# Designing a nanobody against a cupin type-2 domain-containing protein from Bacillota bacterium

Target sequence: MSVKHINEMKEVVYNSNGAQAVHKKSMIGPWNGWEDYVMRFFEIEPGGYTPKHQHPWPQYMFVMEGDGLIDWGEQEEKLQFGHSIVVPDNALHQIKNVGDRPLRFICVVPPRGDL

Starting nanobody, numbered sequentially along the chain: QVQLVETGGGLVQAGGSLRLSCAASGNIIKVGEMGWYRQAPGKQRELVAAILKYGSTNYADSVQGRFTISRDNAKNAVYLQMNSLTPEDTAVYFCNAFIRIYEGVYVVYEYWGQGTQVTVSS

This is the structural model for those sequences.
């Protein structure tokens, strides 16, 4: 059992292959006892975005801070504090920060999805 | 086209060792989780070991302590060191990987190798 702050966790930064200014910290997963999932903390800087992509696992998200947009290809939805998002298997999606402050959210995937 | 190619299978005496290798090739953006599965005659394919992009590993109970999975991200390769082999380890071993490619958007697919036979004689 443990309590750890996100400042203690290893950061991965994505700035290529369709992503810009995306920061990820994988907080909880198999290495600390949650065998079937990985909980990740994401921070996207203003103007940043994830790739427009799809993958064969679901992801589950909760928006903690900021002003974002999820692009499903055919429609877009605004993201703000309190939104929960389910991305089904193979659903095309892109997360964009459209505000002037960091977009922060939690994202849960199976371990194979923590790329 | 993306391909996974296994090498290192063969015949070995009980108590011996083998090292399996698998490399991914093609127009690859990123290789995520890699792993080894096996299928013995008349049995379902089962996970042997998996390794995440950043190094975390998972092993089947039956191989824990005897097998070691590792990866080389620069070569897009995964390895399985198999020690203290027993006849129950006899199976076809398959390399598995989740690989991101670009097809107008970024897509992750699950890929499988053709398999390599491991036979452990008593």
């Amino acid at each position: 059992m443990s309590v750890k702050h996100i400042n203690e966790m290893k950061e991965v930064v994505y700035n290529s292959n369709g992503a810009q200014a995306v920061h990820k910290k994988s907080m909880i997963g198999p290495w600390n006892g949650w065998e079937d999932y990985v909980m990740r903390f994401f921070e996207i800087e203003p103007g940043g975005y994830t790739p427009k992509h799809q993958h064969p696992w679901p992801q589950y998200m909760f928006v903690m801070e900021g002003d974002g947009l999820i692009d499903w290809g055919e429609q877009e939805e605004k993201l703000q504090f309190g939104h929960s998002i389910v991305v089904p298997d193979n659903a095309l999606h892109q997360i964009k920060n459209v505000g002037d402050r960091p977009l922060r959210f939690i994202c849960v995937v199976p371990p194979r999805g923590d790329l | 086209q993306v391909q996974l190619v296994e090498t290192g299978g063969g015949l070995v005496q009980a108590g011996g060792s083998l090292r399996l290798s698998c490399a991914a090739s093609g127009n690859i953006i990123k290789v995520g989780e890699m792993g080894w599965y096996r299928q013995a005659p008349g049995k379902q394919r089962e996970l042997v070991a998996a390794i995440l992009k950043y190094g975390s590993t998972n092993y089947a109970d039956s191989v824990q302590g005897r097998f070691t999975i590792s990866r080389d991200n620069a070569k897009n390769a995964v390895y399985l060191q198999m020690n203290s082999l027993t006849p129950e380890d006899t199976a076809v071993y398959f390399c598995n990987a989740f690989i991101r490619i670009y097809e107008g958007v970024y897509v992750v697919y699950e890929y499988w190798g053709q398999g390599t036979q491991v036979t452990v004689s008593s």

All structures and binding outcomes here are computed, and none has been tested experimentally.

## L52W

Problem: A colleague expects the L52W variant to bind more poorly than the starting design. Is that so?

Solution: Yes, predicted binding is weaker. The binder's Leu52, in CDR2, rests against target Pro111. Tryptophan gives no reliable pose, perhaps because its rigid double ring is hard to accommodate here.

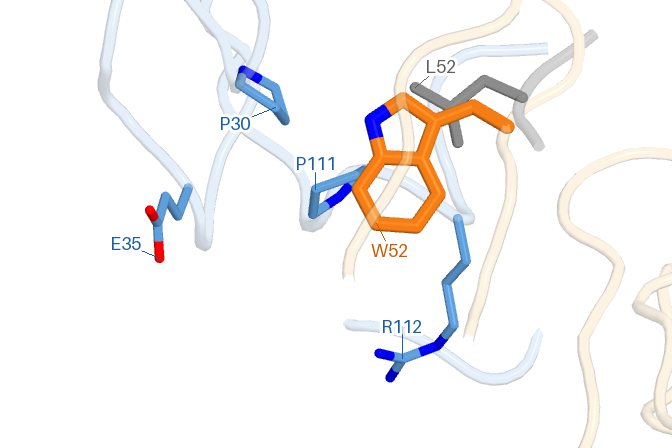
L52W beside target Pro111 and Arg112, with the old side chain gray, the new one orange and the target blue. In every panel, a dashed line is a polar contact in that particular model; the text follows the consensus of the predictions, so the two can differ.

## V105Q

Problem: How does V105Q affect the predicted favourability of binding?

Solution: It goes down. The binder's Val105, in CDR3, makes a hydrophobic contact with target Leu92. Glutamine leaves the pose uncertain, and its polar amide is probably a poor partner for leucine.

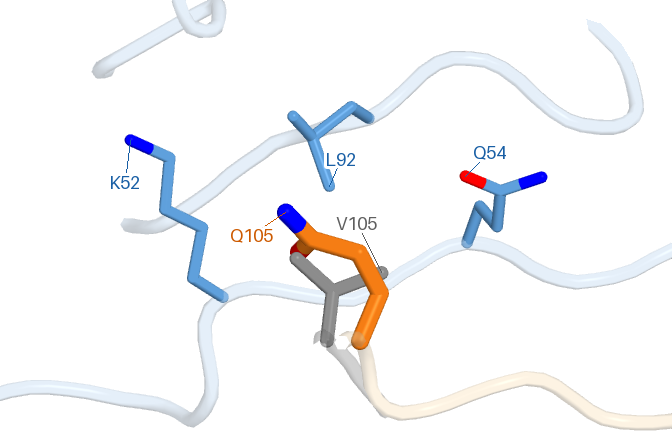
V105Q with target Lys52, Gln54 and Leu92.

## R100E

Problem: Identify the impact of R100E on predicted binding strength.

Solution: It increases greatly, and this variant becomes the running best. In CDR3, Arg100 only grazes target His53 and Leu115, and glutamate grazes just His53. Binder Val105 gains a contact with target Lys52. Such small differences hardly explain the gain, though a negative charge may suit the surroundings better.

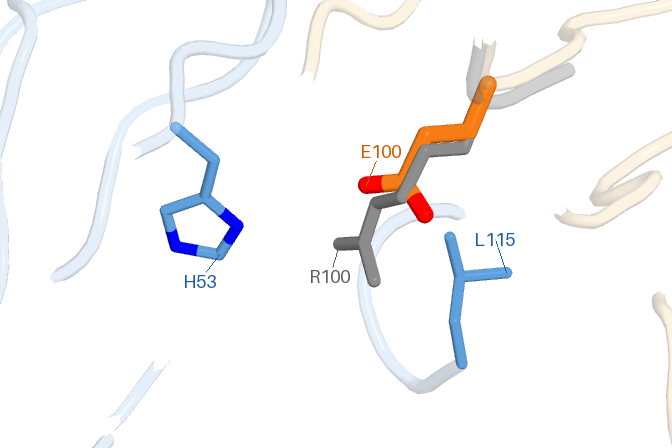
R100E with target His53 and Leu115.

## K30F

Problem: With K30F, would you expect a stronger or weaker binder?

Solution: Weaker, by prediction. In CDR1, Lys30 brushes target Tyr14 and Leu115, whereas phenylalanine packs against Leu115. The closer contact does not account for the loss, but the ring may be awkward to fit.

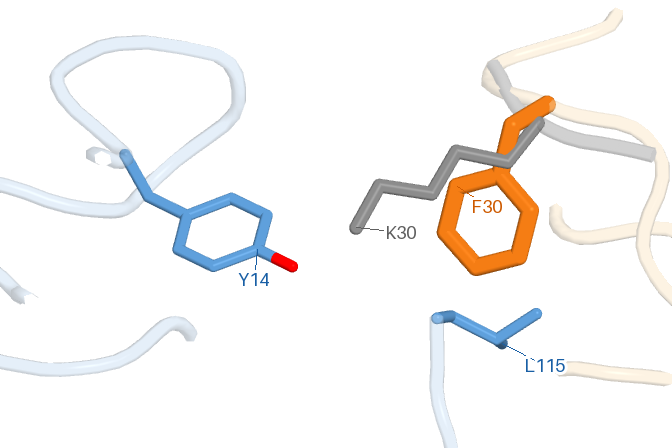
K30F with target Tyr14 and Leu115.

## E33D, L52F and F98S

Problem: Your colleague thinks the E33D, L52F and F98S variant will bind more poorly than the running best. Do you agree?

Solution: Yes, predicted binding is far weaker. Binder Glu33 (CDR1) meets target Arg112, Leu52 meets Pro111 and Arg112, and Phe98 (CDR3) meets Pro56. Altering all three leaves no dependable pose, and the blame cannot be divided.

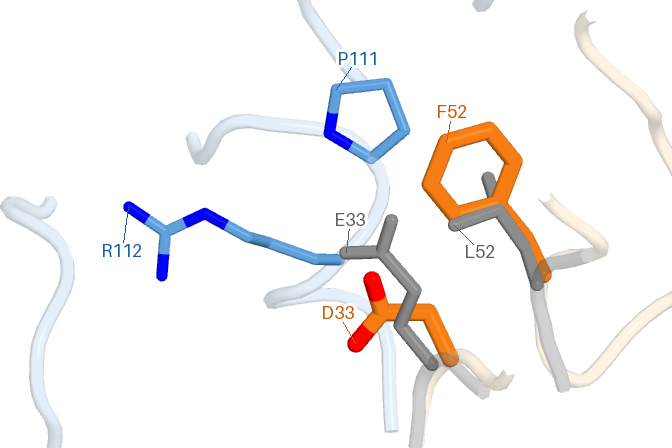
L52F and E33D with target Pro111 and Arg112.

## L52D, E100L and V108I

Problem: What do L52D, E100L and V108I together do to the computed favourability of binding?

Solution: It drops steeply, and no convincing pose emerges. The binder gains a charge beside target Pro111, loses one near His53, and enlarges the CDR3 valine lying against His55, Pro56 and Trp57. Any of these could contribute.

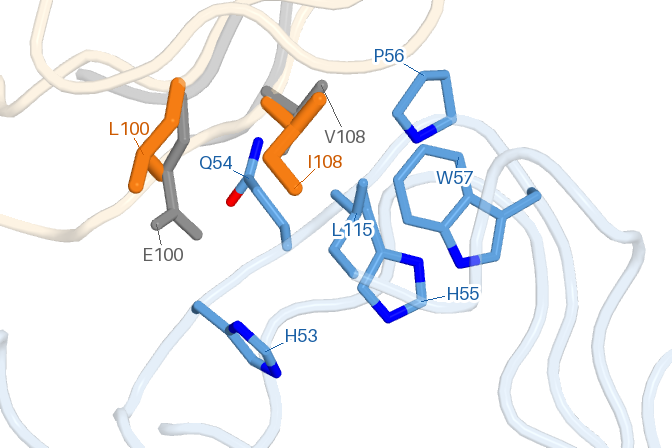
V108I and E100L with target His53, His55, Pro56 and Trp57.

## E33R, L52F and K53R

Problem: Identify the effect of E33R, L52F and K53R on modelled binding strength.

Solution: It decreases sharply. Binder positions 33 and 52 keep their partners, and Phe98 gains target Arg112, but CDR2 position 53 now only skims target Leu115. Repulsion between the new Arg33 and target Arg112 is plausible, though not tested alone.

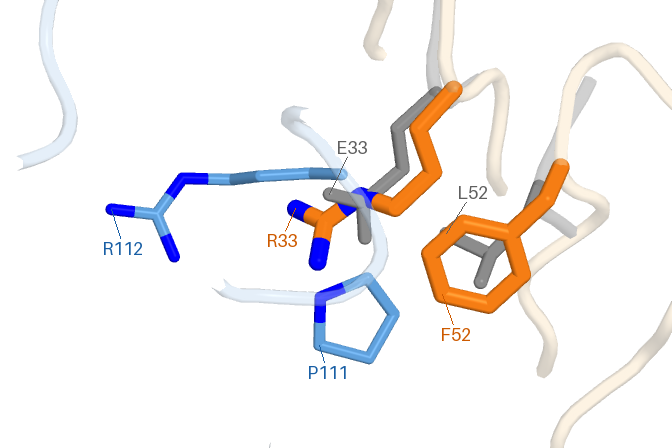
L52F and E33R with target Pro111 and Arg112.

## V108I

Problem: Would V108I alone make a stronger or weaker binder?

Solution: Neither; predicted binding is comparable, and the running best stays. Isoleucine keeps valine's backbone hydrogen bond to target Gln54 and its packing against His55, Pro56 and Trp57. Both branched hydrophobic side chains appear to fit.

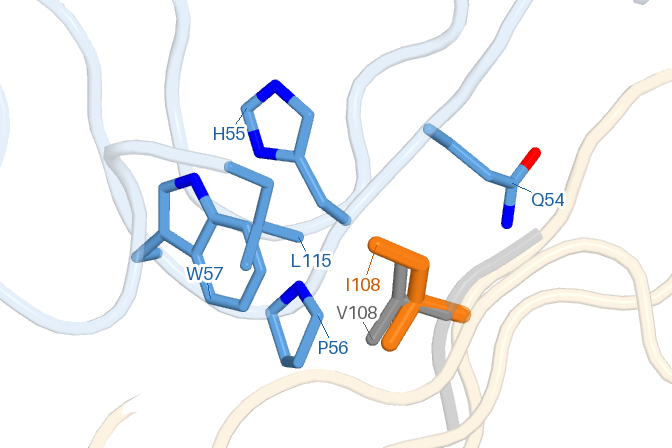
V108I with target Gln54, His55, Pro56 and Trp57.

## E100L

Problem: Is a colleague justified in expecting E100L to bind more poorly than the running best?

Solution: Yes, predicted binding is much weaker. Leucine loses glutamate's light touch on target His53. Binder Val105 leaves target Lys52, while Phe98 gains Arg112. Since both leucine and arginine do far worse, the carboxylate itself probably helps.

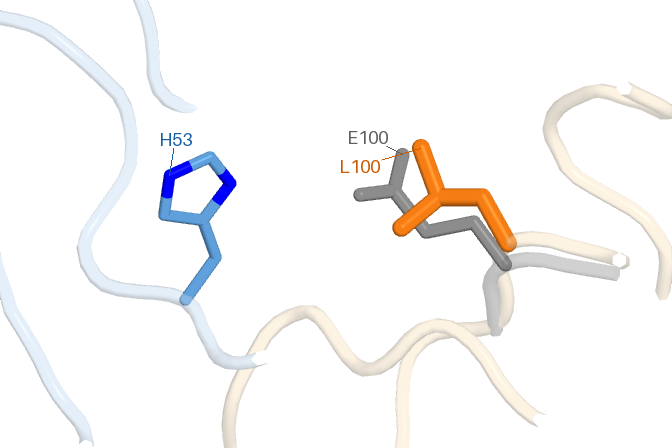
E100L with target His53.

## L52Y, Y54D and V107T

Problem: How is the predicted favourability of binding affected by L52Y, Y54D and V107T?

Solution: It falls. Binder Tyr52 keeps target Pro111 and Arg112, and Thr107 in CDR3 adds a hydrogen bond to target Gln54. CDR2 position 54, however, trades target Leu115 for Trp31. Losing that tyrosine's packing may outweigh the new bond, although the changes are not separated.

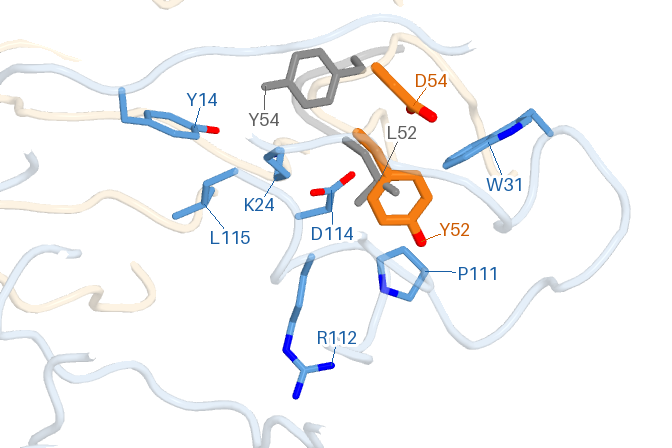
L52Y and Y54D with target Trp31, Pro111, Arg112 and Leu115.

## K30I, K53M and S56T

Problem: Identify the impact of K30I, K53M and S56T on computed binding strength.

Solution: It increases, and all three carry forward into the running best. Binder Ile30 packs against target Leu115, Met53 retains lysine's contact there, and Thr56 in CDR2 brushes target Pro30, where serine had no lasting partner. Nonpolar chains plausibly suit Leu115 better than lysines, but no single change can take the credit.

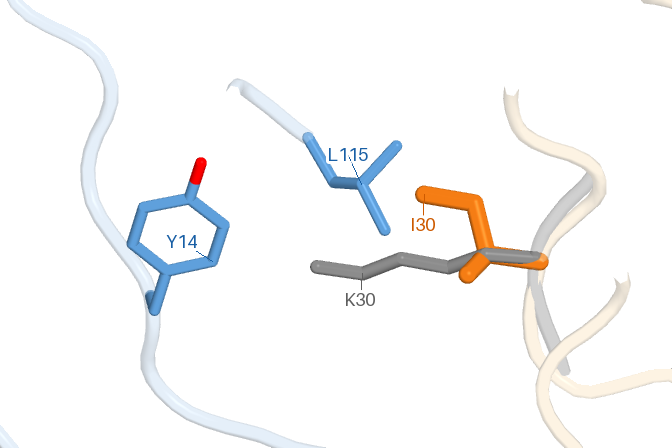
K30I with target Tyr14 and Leu115.

## L52V, Y54D and F98S

Problem: Would you expect L52V, Y54D and F98S to give a stronger or weaker binder?

Solution: Far weaker, in the model, and the pose shifts. Binder position 52 leaves target Pro111 and Arg112, position 54 moves from Asp114 and Leu115 to Lys10 and Val12, and position 98 exchanges Pro56 for a hydrogen bond to Arg112's backbone. Shrinking all three side chains probably removes packing that holds the nanobody in place.

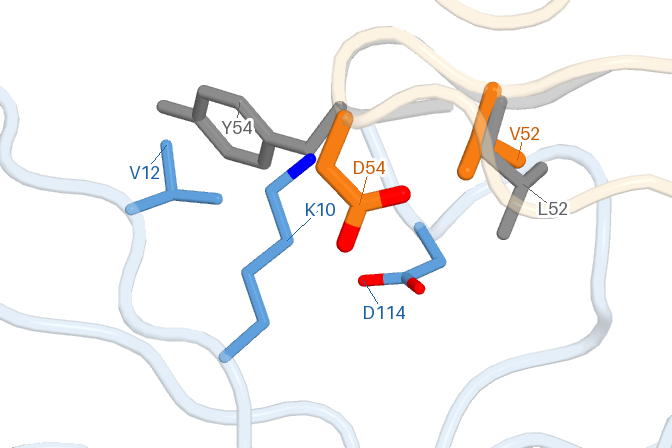
Y54D and L52V with target Lys10, Val12 and Asp114, the old binder laid onto the new pose.

## T56V, Y106F and V108I

Problem: A colleague thinks T56V, Y106F and V108I will bind more poorly than the running best. What is your opinion?

Solution: No, predicted binding is comparable, and the changes are not kept. Binder positions 56 and 108 retain their contacts. In CDR3, Phe106 loses target Pro51 and tyrosine's hydrogen bond to Gly18, but keeps its other packing and its backbone bonds to Lys52 and Gln54. A new salt bridge from binder Glu33 to target Arg112 may compensate.

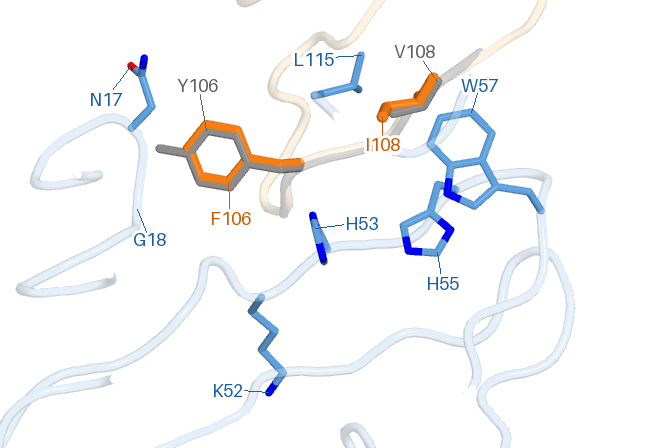
Y106F and V108I with target Asn17, Gly18, His53, His55 and Trp57.

## E33D

Problem: How does E33D alone affect the modelled favourability of binding?

Solution: It goes down a long way. Aspartate still touches target Arg112, so the contacts offer no explanation. With the charge unchanged, glutamate's extra methylene may be needed to position the carboxylate.

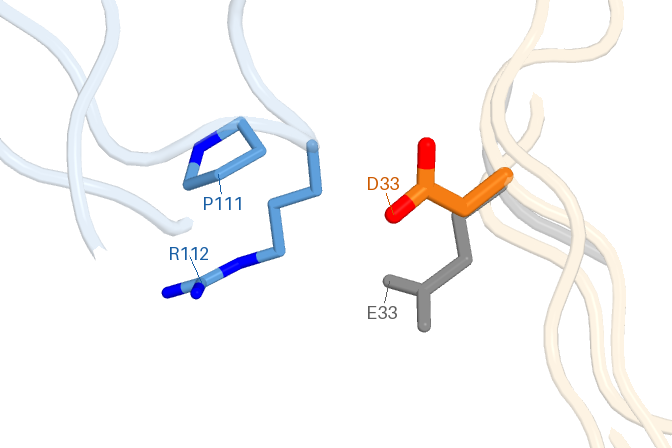
E33D with target Pro111 and Arg112.

## I30H, L52I and Y106N

Problem: Identify what I30H, L52I and Y106N do to predicted binding strength.

Solution: It decreases. Binder His30 leaves target Leu115, and Ile52 loses Arg112. Asn106 keeps the backbone pairing and hydrogen-bonds to target Asn17, but gives up Gly18 and Pro51. Binder Tyr54 also loses its hydrogen bond to Leu115. The cost may be spread across these sites.

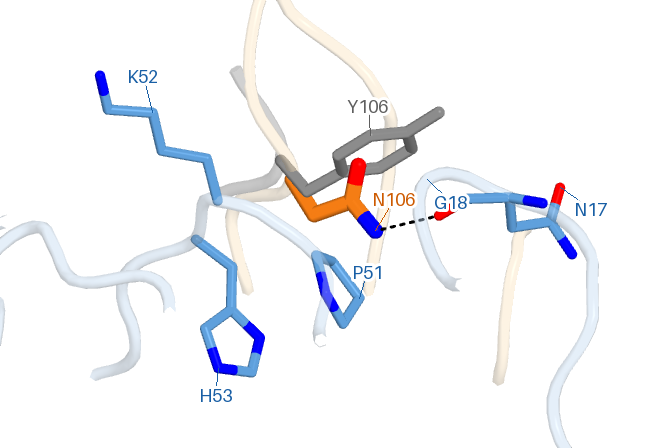
Y106N with target Asn17, Gly18, Pro51, Lys52 and His53.

## Y54V

Problem: With Y54V, would you predict a stronger or weaker binder?

Solution: The prediction is weaker. Binder Tyr54 lies against target Asp114 and Leu115 and hydrogen-bonds to the latter's backbone. Valine, short and lacking a hydroxyl, makes no lasting contact, which suggests that reach matters here.

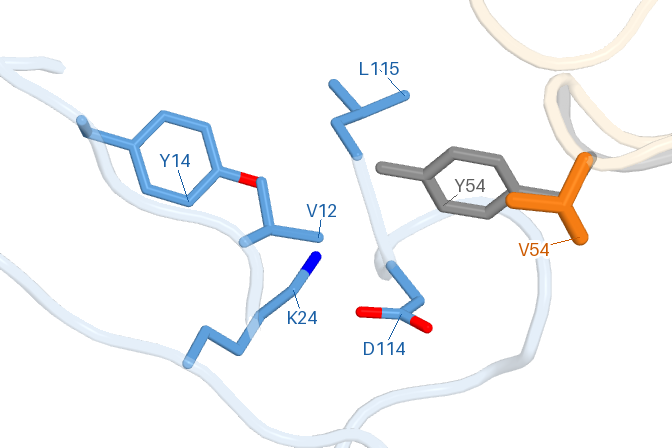
Y54V with target Tyr14, Asp114 and Leu115.

## G32F

Problem: Your colleague expects G32F to bind more poorly than the running best. Is that true?

Solution: Yes, computed binding is weaker. In CDR1, Gly32 just brushes target Leu115, while phenylalanine packs against Trp57 and Leu115. Binder Glu33 gains a salt bridge to target Arg112, but Tyr54 loses Asp114. The added contacts may come at the price of crowding or backbone strain.

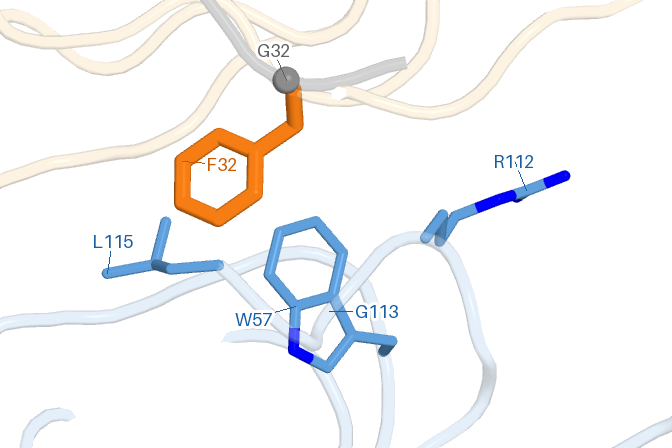
G32F with target Trp57, Arg112 and Leu115.

## L52R

Problem: How is the predicted favourability of binding affected by L52R?

Solution: It goes up, and this variant becomes the running best. Arginine keeps target Pro111 but loses Arg112. Binder Thr56 settles against target Pro30, and Phe98 gains Arg112. A flexible chain may fit where tryptophan's rigid ring does not. Attraction to nearby target Glu35 is possible, though no salt bridge is seen.

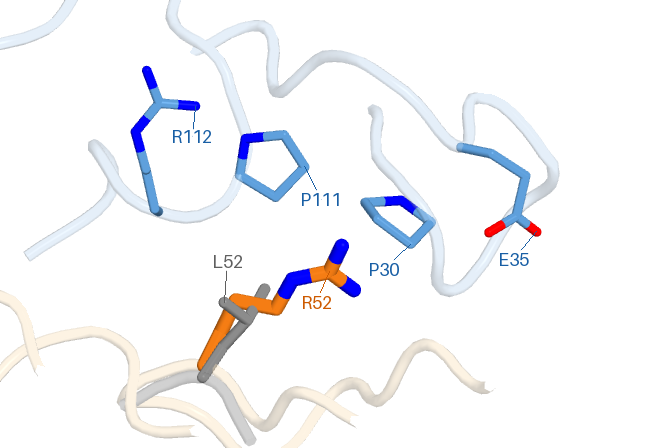
L52R with target Pro30, Glu35, Pro111 and Arg112.

## What this target wants from a binder

The best design overall carries K30I, L52R, K53M, S56T and R100E. It has a confidently modelled interface and is predicted to bind far better than the start.

Final sequence: QVQLVETGGGLVQAGGSLRLSCAASGNIIIVGEMGWYRQAPGKQRELVAAIRMYGTTNYADSVQGRFTISRDNAKNAVYLQMNSLTPEDTAVYFCNAFIEIYEGVYVVYEYWGQGTQVTVSS

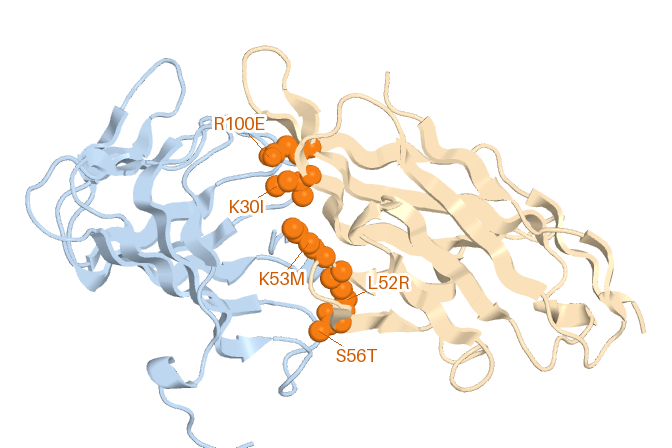
The final complex, with the target pale blue, the binder pale orange and side chains that differ from the start as orange spheres.

In the binder's CDR3, the predictions favor backbone pairing of positions 106 and 108 with target Lys52 and Gln54, supported by an aromatic ring at 106 and valine or isoleucine at 108. They favor valine over glutamine at 105, beside target Leu92, and glutamate at 100 despite its scant contact. Binder Phe98, against target Pro56 and Arg112, looks worth keeping, though it is never changed alone.

In CDR1 and CDR2, the predictions favor glutamate at 33 facing target Arg112, arginine at 52 against Pro111, and tyrosine at 54 reaching Asp114 and Leu115. Binder Ile30, Met53 and Thr56 are favored as a group, near target Leu115 and Pro30.

They argue against phenylalanine at binder positions 30 and 32, tryptophan at 52, shorter side chains at 33 and 54, and arginine or leucine at 100. On this target, extra contacts alone do not ensure better predicted binding.